# Side-chain replacements in a minibinder against a WG repeat-containing protein

The target is a WG repeat-containing protein from Verrucomicrobiota.

Target sequence: MKLPIVLGLAAALTLGSAQDTQKPGQPPTPDPRKGKYGYRDKGGEFVIAPQFDYAGEFSEGLAVVGLGKFPATRWGYINLQGQVVIPAQFDGAHDFSEGMAAVGVGGKLGYIDRAGKLAVPPQFDEAQKFIGGRARVRIIKSGYGYINRAGEFVVPLQP

Starting minibinder: DKEYEIYLWIRELVKEVAKEDEGLSEEEIYDFSDYIVENYPSQGGPIIRRAFQSNDPEDIEEAKALIKYLLKKWRKRQ

Modelled complex:
């Protein structure tokens, strides 16, 4: 079996990353090479300098970032320019989905909006991302249910 | 492909935790590994992913500490 020839796999043009700090660019990816995560443009240059102990991919224009080592890790969110939008304060954090993100506060999960405001107070032991306007949630001993974006149950908790 | 590799790596790490002093049956190892994969984004998945990517002993020990913590939570649901 012959392997296909991969055309155009050469690195993209390496352009000045400083000029991209104020423009939409390629989404950066985390890189743990130097013990801290930063975000690189398509050409491999850091557009958000390495500074986070943990970093996720951007989802809906925000990325989860972690500061400190477990169990002291606190989670927050940055924008595409690397600016802190939601300071590191949560003990757990999901990516944003449908304008909402599950976050941990005092060992319970709730949901924040894109401004970091609690839209659903912390109360769940498990909380999934929103899909189709609903999120699956759990309270131990009460079971699983589904909530809408206002935090109202559309499927009650069932054992 | 890479998600499957991470899943297998998580399962092997769970087996290591089980050998150390957690007392998981083989069925529980599979069920708990599935629980980790389904829920790890909200419960420290980037910590596990860092350990997978680096293969650094300190990162692995941190991931094990997180897995032990998650195991205590998982057992409470059982």
């Amino acid at each position: 079996m012959k392997l296909p020839i991969v055309l155009g796999l050469a690195a993209a043009l390496t352009l000045g990353s400083a000029q991209d700090t104020q423009k939409p660019g390629q989404p950066p990816t985390p890189d743990p090479r130097k013990g801290k995560y930063g975000y690189r443009d398509k050409g491999g240059e850091f557009v958000i300098a390495p500074q986070f102990d943990y970093a996720g991919e951007f989802s809906e224009g925000l990325a989860v970032v972690g500061l400190g080592k477990f169990p002291a890790t606190r989670w927050g969110y940055i924008n595409l320019q690397g600016q802190v939008v939601i300071p590191a304060q949560f003990d757990g954090a999901h990516d944003f989905s449908e304008g909402m993100a599950a976050v941990g506060v005092g060992g319970k999960l709730g949901y924040i909006d894109r401004a970091g405001k609690l839209a659903v107070p912390p109360q769940f032991d498990e909380a999934q991302k929103f899909i189709g306007g609903r999120a699956r949630v759990r309270i131990i001993k009460s079971g699983y249910g589904y909530i809408n974006r206002a935090g109202e149950f559309v499927v009650p908790l069932q054992p | 492909d890479k998600e499957y590799e991470i899943y297998l790596w998580i399962r092997e790490l769970v087996k290591e935790v089980a050998k150390e002093d957690e007392g998981l049956s083989e069925e529980e190892i599979y069920d708990f590994s599935d629980y980790i994969v389904e829920n790890y984004p909200s419960q420290g998945g980037p910590i596990i992913r860092r350990a997978f990517q680096s293969n650094d002993p300190e990162d692995i020990e941190e991931a094990k500490a997180l897995i032990k913590y998650l195991l205590k939570k998982w057992r409470k649901r059982q």

All structures and effects on binding described here are computed rather than measured.

## 1. Arg50Lys

Arg50, in the binder's third helix, hydrogen-bonds to the target's backbone at Gly35 and Asp53, rests against Gly35, Tyr37 and Tyr54, and lies near the like-charged Lys69. Computed binding for Arg50Lys is about the same, so the starting design is retained. Lysine keeps the hydrogen bonds and the aromatic packing, which suggests that either long, positive side chain can serve here.

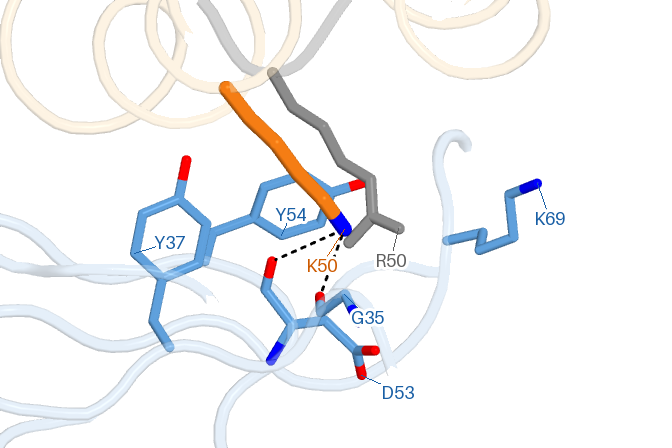
Arg50Lys beside target Gly35, Tyr37, Asp53, Tyr54 and Lys69, with the old side chain gray, the new one orange and target residues blue. Throughout, dashed lines are the polar contacts of just the one model drawn; a bond that most other predictions lack is treated as absent in the text.

## 2. Glu38Tyr

Glu38, in the binder's second helix, only grazes target Gln128. Glu38Tyr moves predicted binding in neither direction and is not kept. Tyrosine is just as peripheral, which probably explains the indifference, although the binder shifts and loses some contacts with target Tyr54 and Phe70.

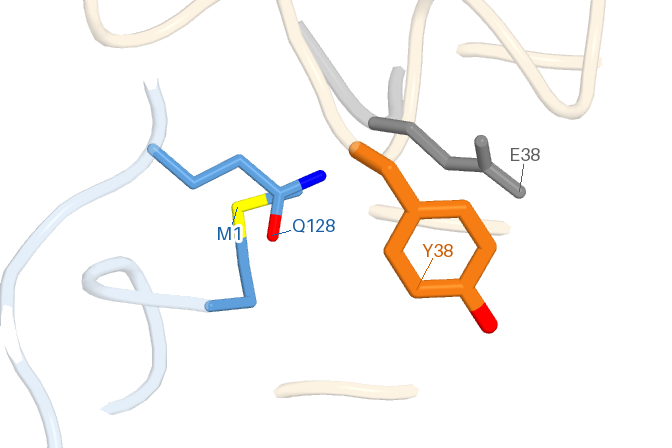
Glu38Tyr with target Met1 and Gln128.

## 3. Glu62Lys

Glu62, in the binder's fourth helix, forms a salt bridge with target Lys69, hydrogen-bonds to Tyr54 and the Phe70 backbone, and lies against Lys69 and Phe70. When Glu62Lys is introduced, predicted binding is greatly weakened, and the replacement is discarded. The variant cannot be placed reliably on the target. Losing the carboxylate probably breaks this polar network, and a positive charge facing Lys69 may add repulsion.

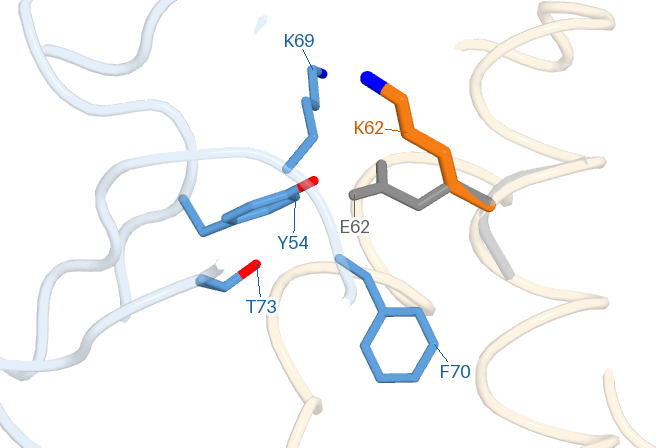
Glu62Lys laid onto the earlier design's pose, with target Tyr54, Lys69, Phe70 and Thr73.

## 4. Arg50Tyr

This step returns to binder Arg50, which reaches past target Tyr37 and Tyr54 to bond with the backbone at Gly35 and Asp53. The calculation gives weaker binding for Arg50Tyr, so arginine stays. No dependable pose emerges. Since lysine is tolerated, the likely requirement is a flexible chain ending in a positive hydrogen-bond donor, which a rigid, neutral ring cannot imitate.

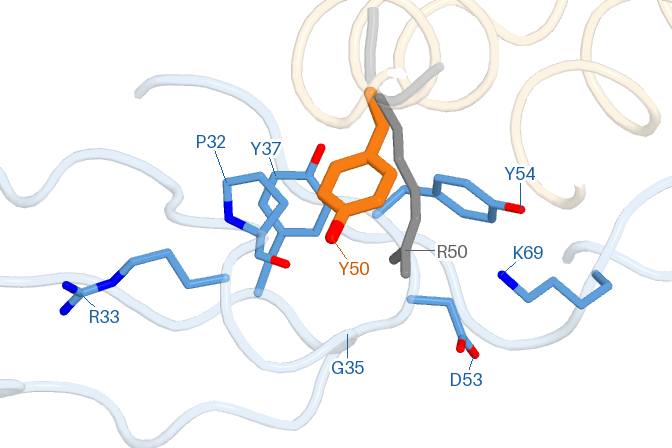
Arg50Tyr laid onto the earlier design's pose, with target Gly35, Tyr37, Asp53 and Tyr54.

## 5. Lys76Pro

Lys76, near the end of the binder's fourth helix, brushes target Ile140. Predicted binding shows no clear change with Lys76Pro, which is set aside. Proline only skims target Arg138. As the binder shifts, its Pro46 gains contact with target Ala55 and its Lys73 backbone bonds to Arg138, while its Ile47 leaves Phe70. Proline usually disrupts helices, but may cost little so near the terminus.

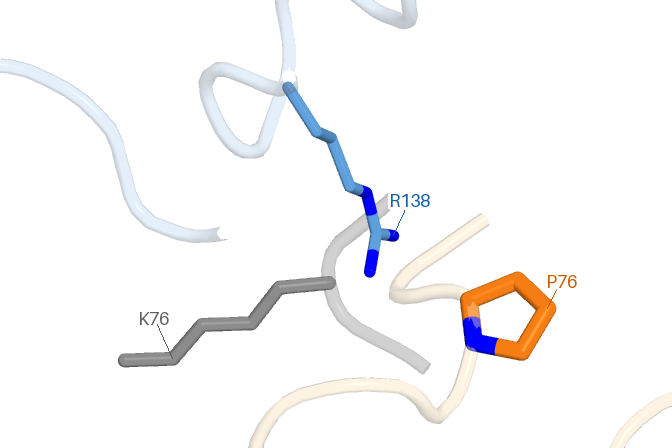
Lys76Pro with target Arg138, the old binder laid onto the new pose.

## 6. Arg77Thr

Arg77, the binder's penultimate residue, lies against target Arg138 despite their like charges. With Arg77Thr, modelled binding is essentially unchanged, and the starting design remains the best so far. In a shifted pose, threonine still touches Arg138 and bonds to it through the backbone. Removing the charge brings no evident benefit, perhaps because repulsion at a chain end is easily relieved.

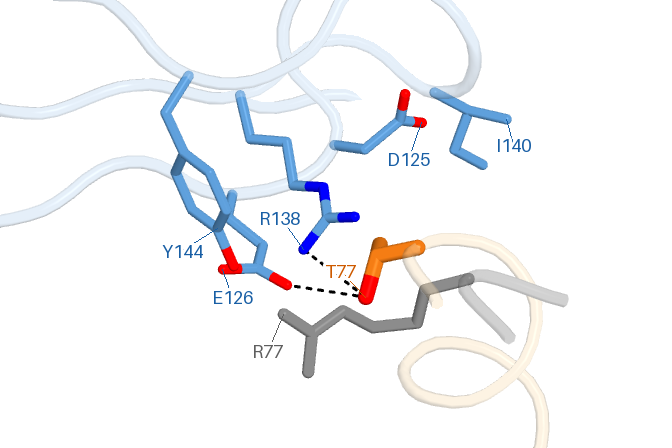
Arg77Thr with target Glu126, Arg138, Ile140 and Tyr144.

## 7. Glu62Tyr

Binder Glu62, the partner of target Tyr54, Lys69 and Phe70, is now replaced by a neutral aromatic residue. Computed binding for Glu62Tyr is far weaker, and glutamate is retained. Again the binder finds no reliable placement. Because both a positive and a neutral replacement are costly, repulsion alone is an insufficient explanation: the site appears to need the carboxylate itself.

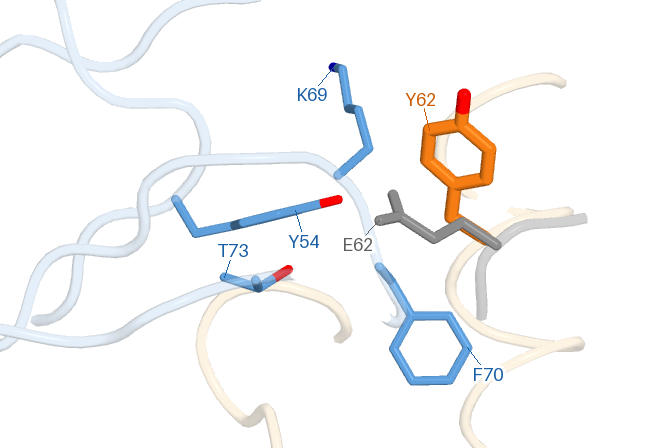
Glu62Tyr laid onto the earlier design's pose, with target Tyr54, Lys69, Phe70 and Thr73.

## 8. Pro46Leu

Pro46, in the binder's third helix, rests on target Trp75. Predicted binding rises sharply with Pro46Leu, and this variant becomes the best design so far. The pose adjusts, and leucine keeps the Trp75 contact while reaching Ala55 and Gly56. Its branched, nonpolar side chain probably fills space that the compact proline ring leaves open, burying more hydrophobic surface.

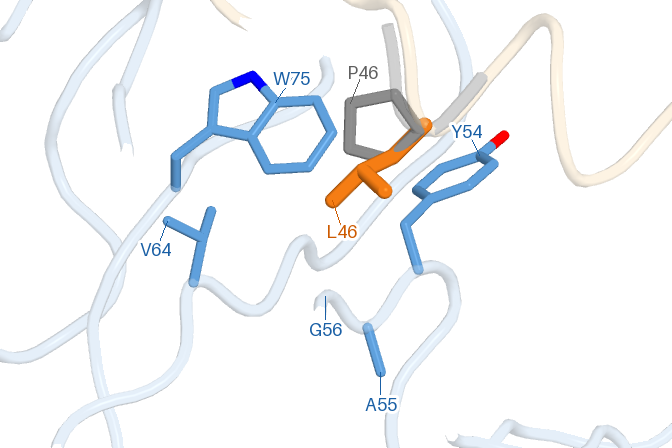
Pro46Leu with target Tyr54, Ala55, Gly56, Val64 and Trp75.

## 9. Leu46Met

The binder's new Leu46 sits against target Ala55, Gly56 and Trp75. When Leu46Met is introduced into the best design so far, predicted binding is weakened, so leucine stays. Methionine keeps these contacts and also touches Tyr54 and Val64 in a shifted pose. Wider reach need not mean better fit: leucine may match the pocket's shape more closely and lose less flexibility on binding.

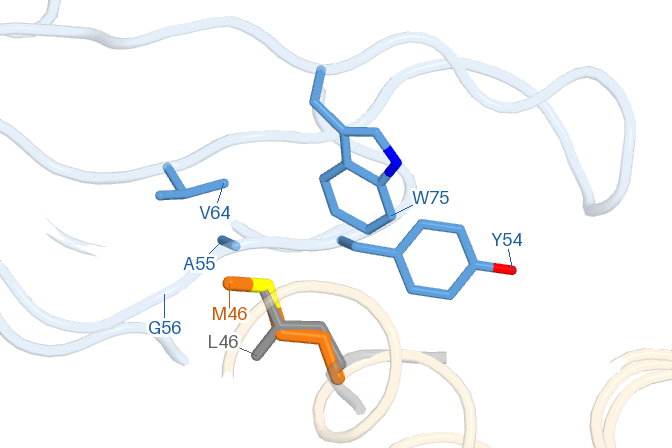
Leu46Met with target Tyr54, Ala55, Gly56, Val64 and Trp75.

## 10. Asp59Trp

Asp59, early in the binder's fourth helix, forms a salt bridge with target Lys69. The calculation gives much weaker binding for Asp59Trp, which is dropped. Tryptophan lies against target Tyr54 and Lys69, the binder moves, and its Glu58 takes up a salt bridge with Lys69. That substitute evidently does not compensate, suggesting that the large ring disturbs the fit, that the original charge matters, or both.

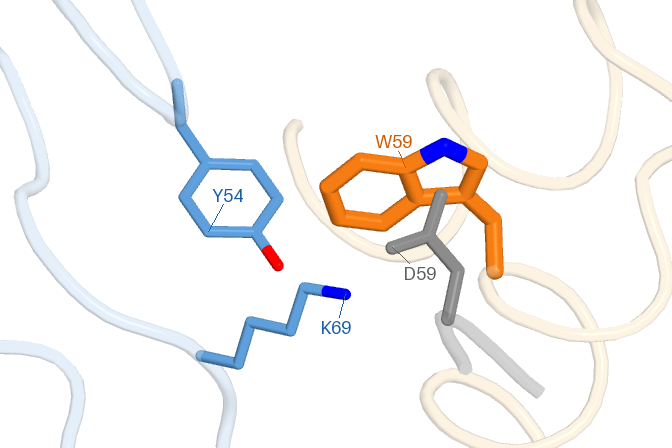
Asp59Trp with target Tyr54 and Lys69.

## 11. Tyr35Trp

Tyr35, in the binder's second helix, scarcely reaches target Glu126. Predicted binding goes up with Tyr35Trp, which joins Leu46 in the best design so far. Tryptophan lies against Glu126 and hydrogen-bonds to it, plausibly because the larger ring brings its NH within range of the carboxylate.

Other new hydrogen bonds may contribute. The backbones of binder Asn39 and Arg77 bond to target His94 and Arg138 respectively, and binder Arg49 bonds to the target's Ala55 backbone. Binder Ile47 loses contact with Phe70.

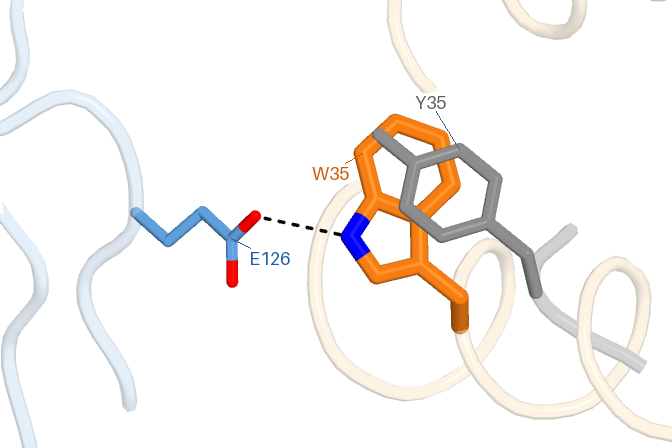
Tyr35Trp with target Glu126.

## 12. Ala65Glu

Ala65, in the binder's fourth helix, sits against target Phe70. With Ala65Glu, modelled binding is weakened, and alanine is kept. Glutamate still touches Phe70, but binder Asn39 loses its bond to His94, while binder Gln43 gains a backbone bond with target Ala93. A larger, charged group may be poorly accommodated beside the nonpolar ring.

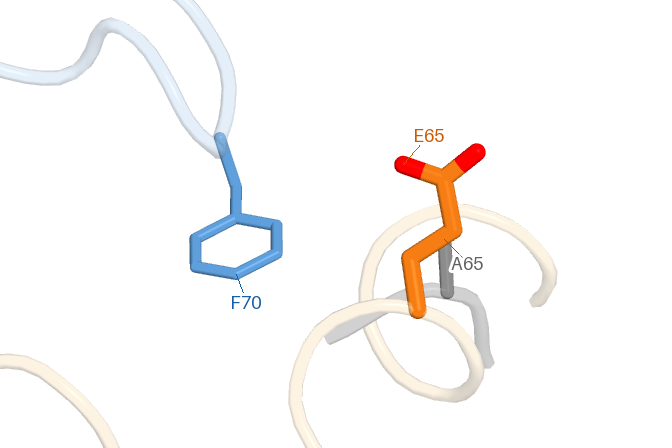
Ala65Glu with target Phe70.

## 13. Tyr40Ile

Tyr40, in the loop between the binder's second and third helices, has no persistent contact with the target. Computed binding for Tyr40Ile is far weaker, and the replacement is rejected. Isoleucine makes no lasting contact either, but the pose changes: binder Trp35 leaves target Glu126 and Asn39 loses His94. New contacts from binder Gln43 to Ala93 and Ile47 to Phe70 do not make up the difference. Tyrosine may brace the loop and thereby position its neighbours.

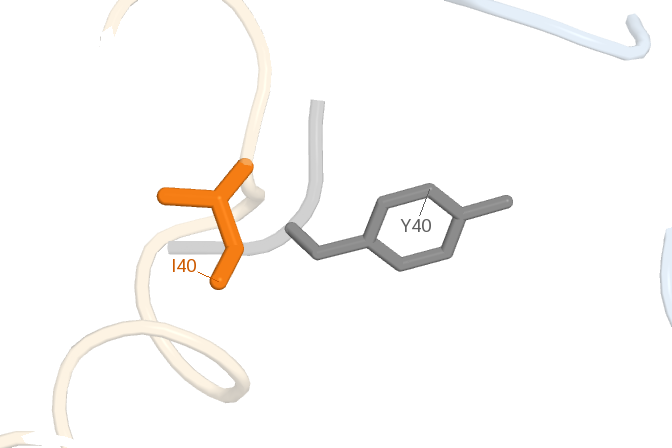
Tyr40Ile, with no target residue near enough to be drawn.

## 14. Glu58Asp

Glu58, in the binder's fourth helix, has no stable partner on the target. Predicted binding falls with Glu58Asp, so glutamate stays. Aspartate likewise has no partner, and the distant bond from binder Arg49 to target Ala55 disappears. The local contacts do not explain the result, although aspartate is generally less favorable in helices.

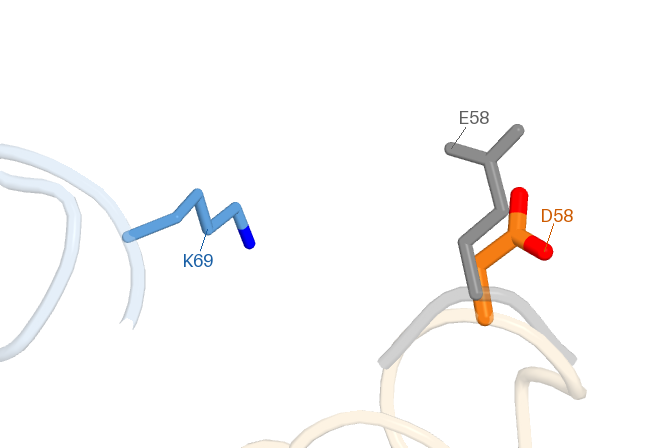
Glu58Asp with target Lys69.

## 15. Gln53Leu

Gln53, in the binder's third helix, touches target Pro30 and hydrogen-bonds to Tyr37. When Gln53Leu is introduced, predicted binding is weakened, and the replacement is not carried forward. Leucine holds neither contact, and binder Arg49 also loses its bond to Ala55. The site seems to favor a polar amide that can pair with the tyrosine hydroxyl.

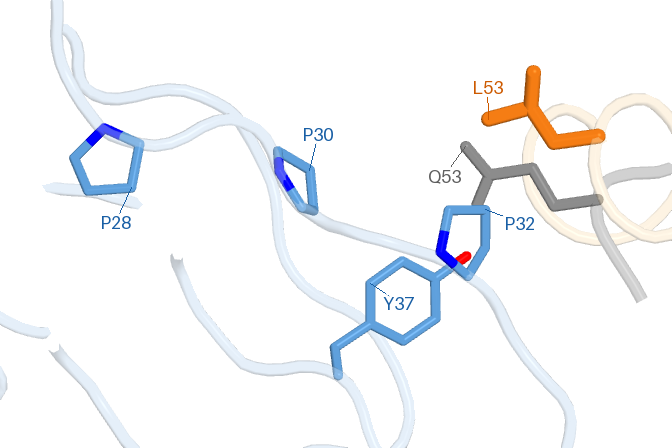
Gln53Leu with target Pro28, Pro30, Pro32 and Tyr37.

## 16. Arg49Pro

Arg49, within the binder's third helix, hydrogen-bonds to the backbone of target Ala55. The calculation gives much weaker binding for Arg49Pro, and arginine is retained. Proline makes no steady contact. The binder resettles, its Asn39, Pro41 and Ser42 gaining contacts with target Gln128, Ala93 and Leu109 respectively, while the Asn39 bond to His94 and the Gln53 bond to Tyr37 are lost. Besides removing a donor, proline probably distorts a helix central to the interface.

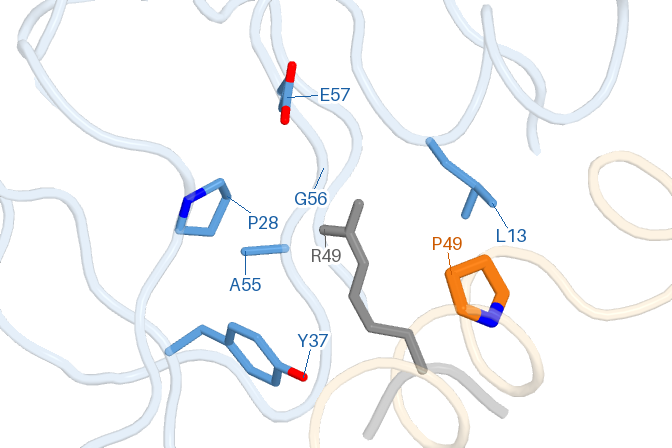
Arg49Pro with target Tyr37, Ala55, Gly56 and Glu57.

## 17. Ala65Met

Binder Ala65, against target Phe70, is now exchanged for a long, nonpolar residue. Predicted binding declines with Ala65Met, and alanine stays. Methionine touches Phe70, and binder Ile47 and Gln43 gain contacts with Phe70 and Ala93, but the bonds from binder Asn39 to His94 and Arg49 to Ala55 are lost. Since glutamate also lowers predicted binding, size is a likelier common cause than charge.

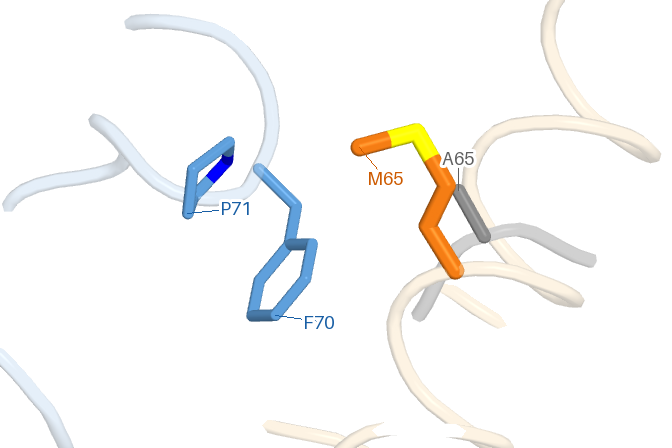
Ala65Met with target Phe70 and Pro71.

## 18. What the predictions favor

The best design overall carries Pro46Leu and Tyr35Trp. It is predicted to bind far better than the starting design, and its interface is modelled with confidence.

Final sequence: DKEYEIYLWIRELVKEVAKEDEGLSEEEIYDFSDWIVENYPSQGGLIIRRAFQSNDPEDIEEAKALIKYLLKKWRKRQ

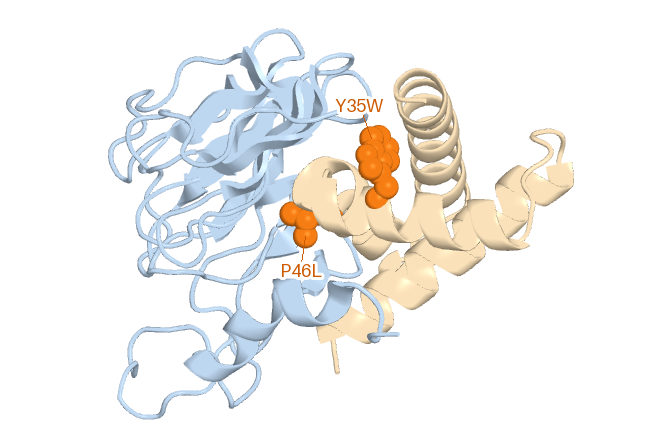
The final complex, with the target pale blue, the binder pale orange and the side chains at Pro46Leu and Tyr35Trp as orange spheres.

The predictions favor a hydrophobic centre on the binder's third helix. Leucine at position 46, preferred to proline and methionine, fits against target Ala55, Gly56, Val64 and Trp75, with binder Ile47 alongside on Tyr54 and Trp75. Target Phe70 is covered by binder Ala65, Leu66 and Tyr69, and position 65 appears best kept small.

Around this centre, the target favors specific polar partners. Binder position 62 appears to need an acid for Tyr54, Lys69 and the Phe70 backbone. Position 50 suits arginine or lysine, bonding to the target backbone at Gly35 and Asp53. Glutamine at 53 pairs with target Tyr37, arginine at 49 with the Ala55 backbone, and tryptophan at 35 with Glu126. Binder Tyr40, Glu58 and Asp59 are also worth preserving, although none has a steady target contact in the final model.

Peripheral positions 38, 76 and 77 tolerate the replacements tried in the starting design, without predicted gain. The changes to avoid are loss of the acid at 62, aromatic rings at 50 or 59, a nonpolar residue in place of Gln53, larger side chains at 65, and proline within the third helix.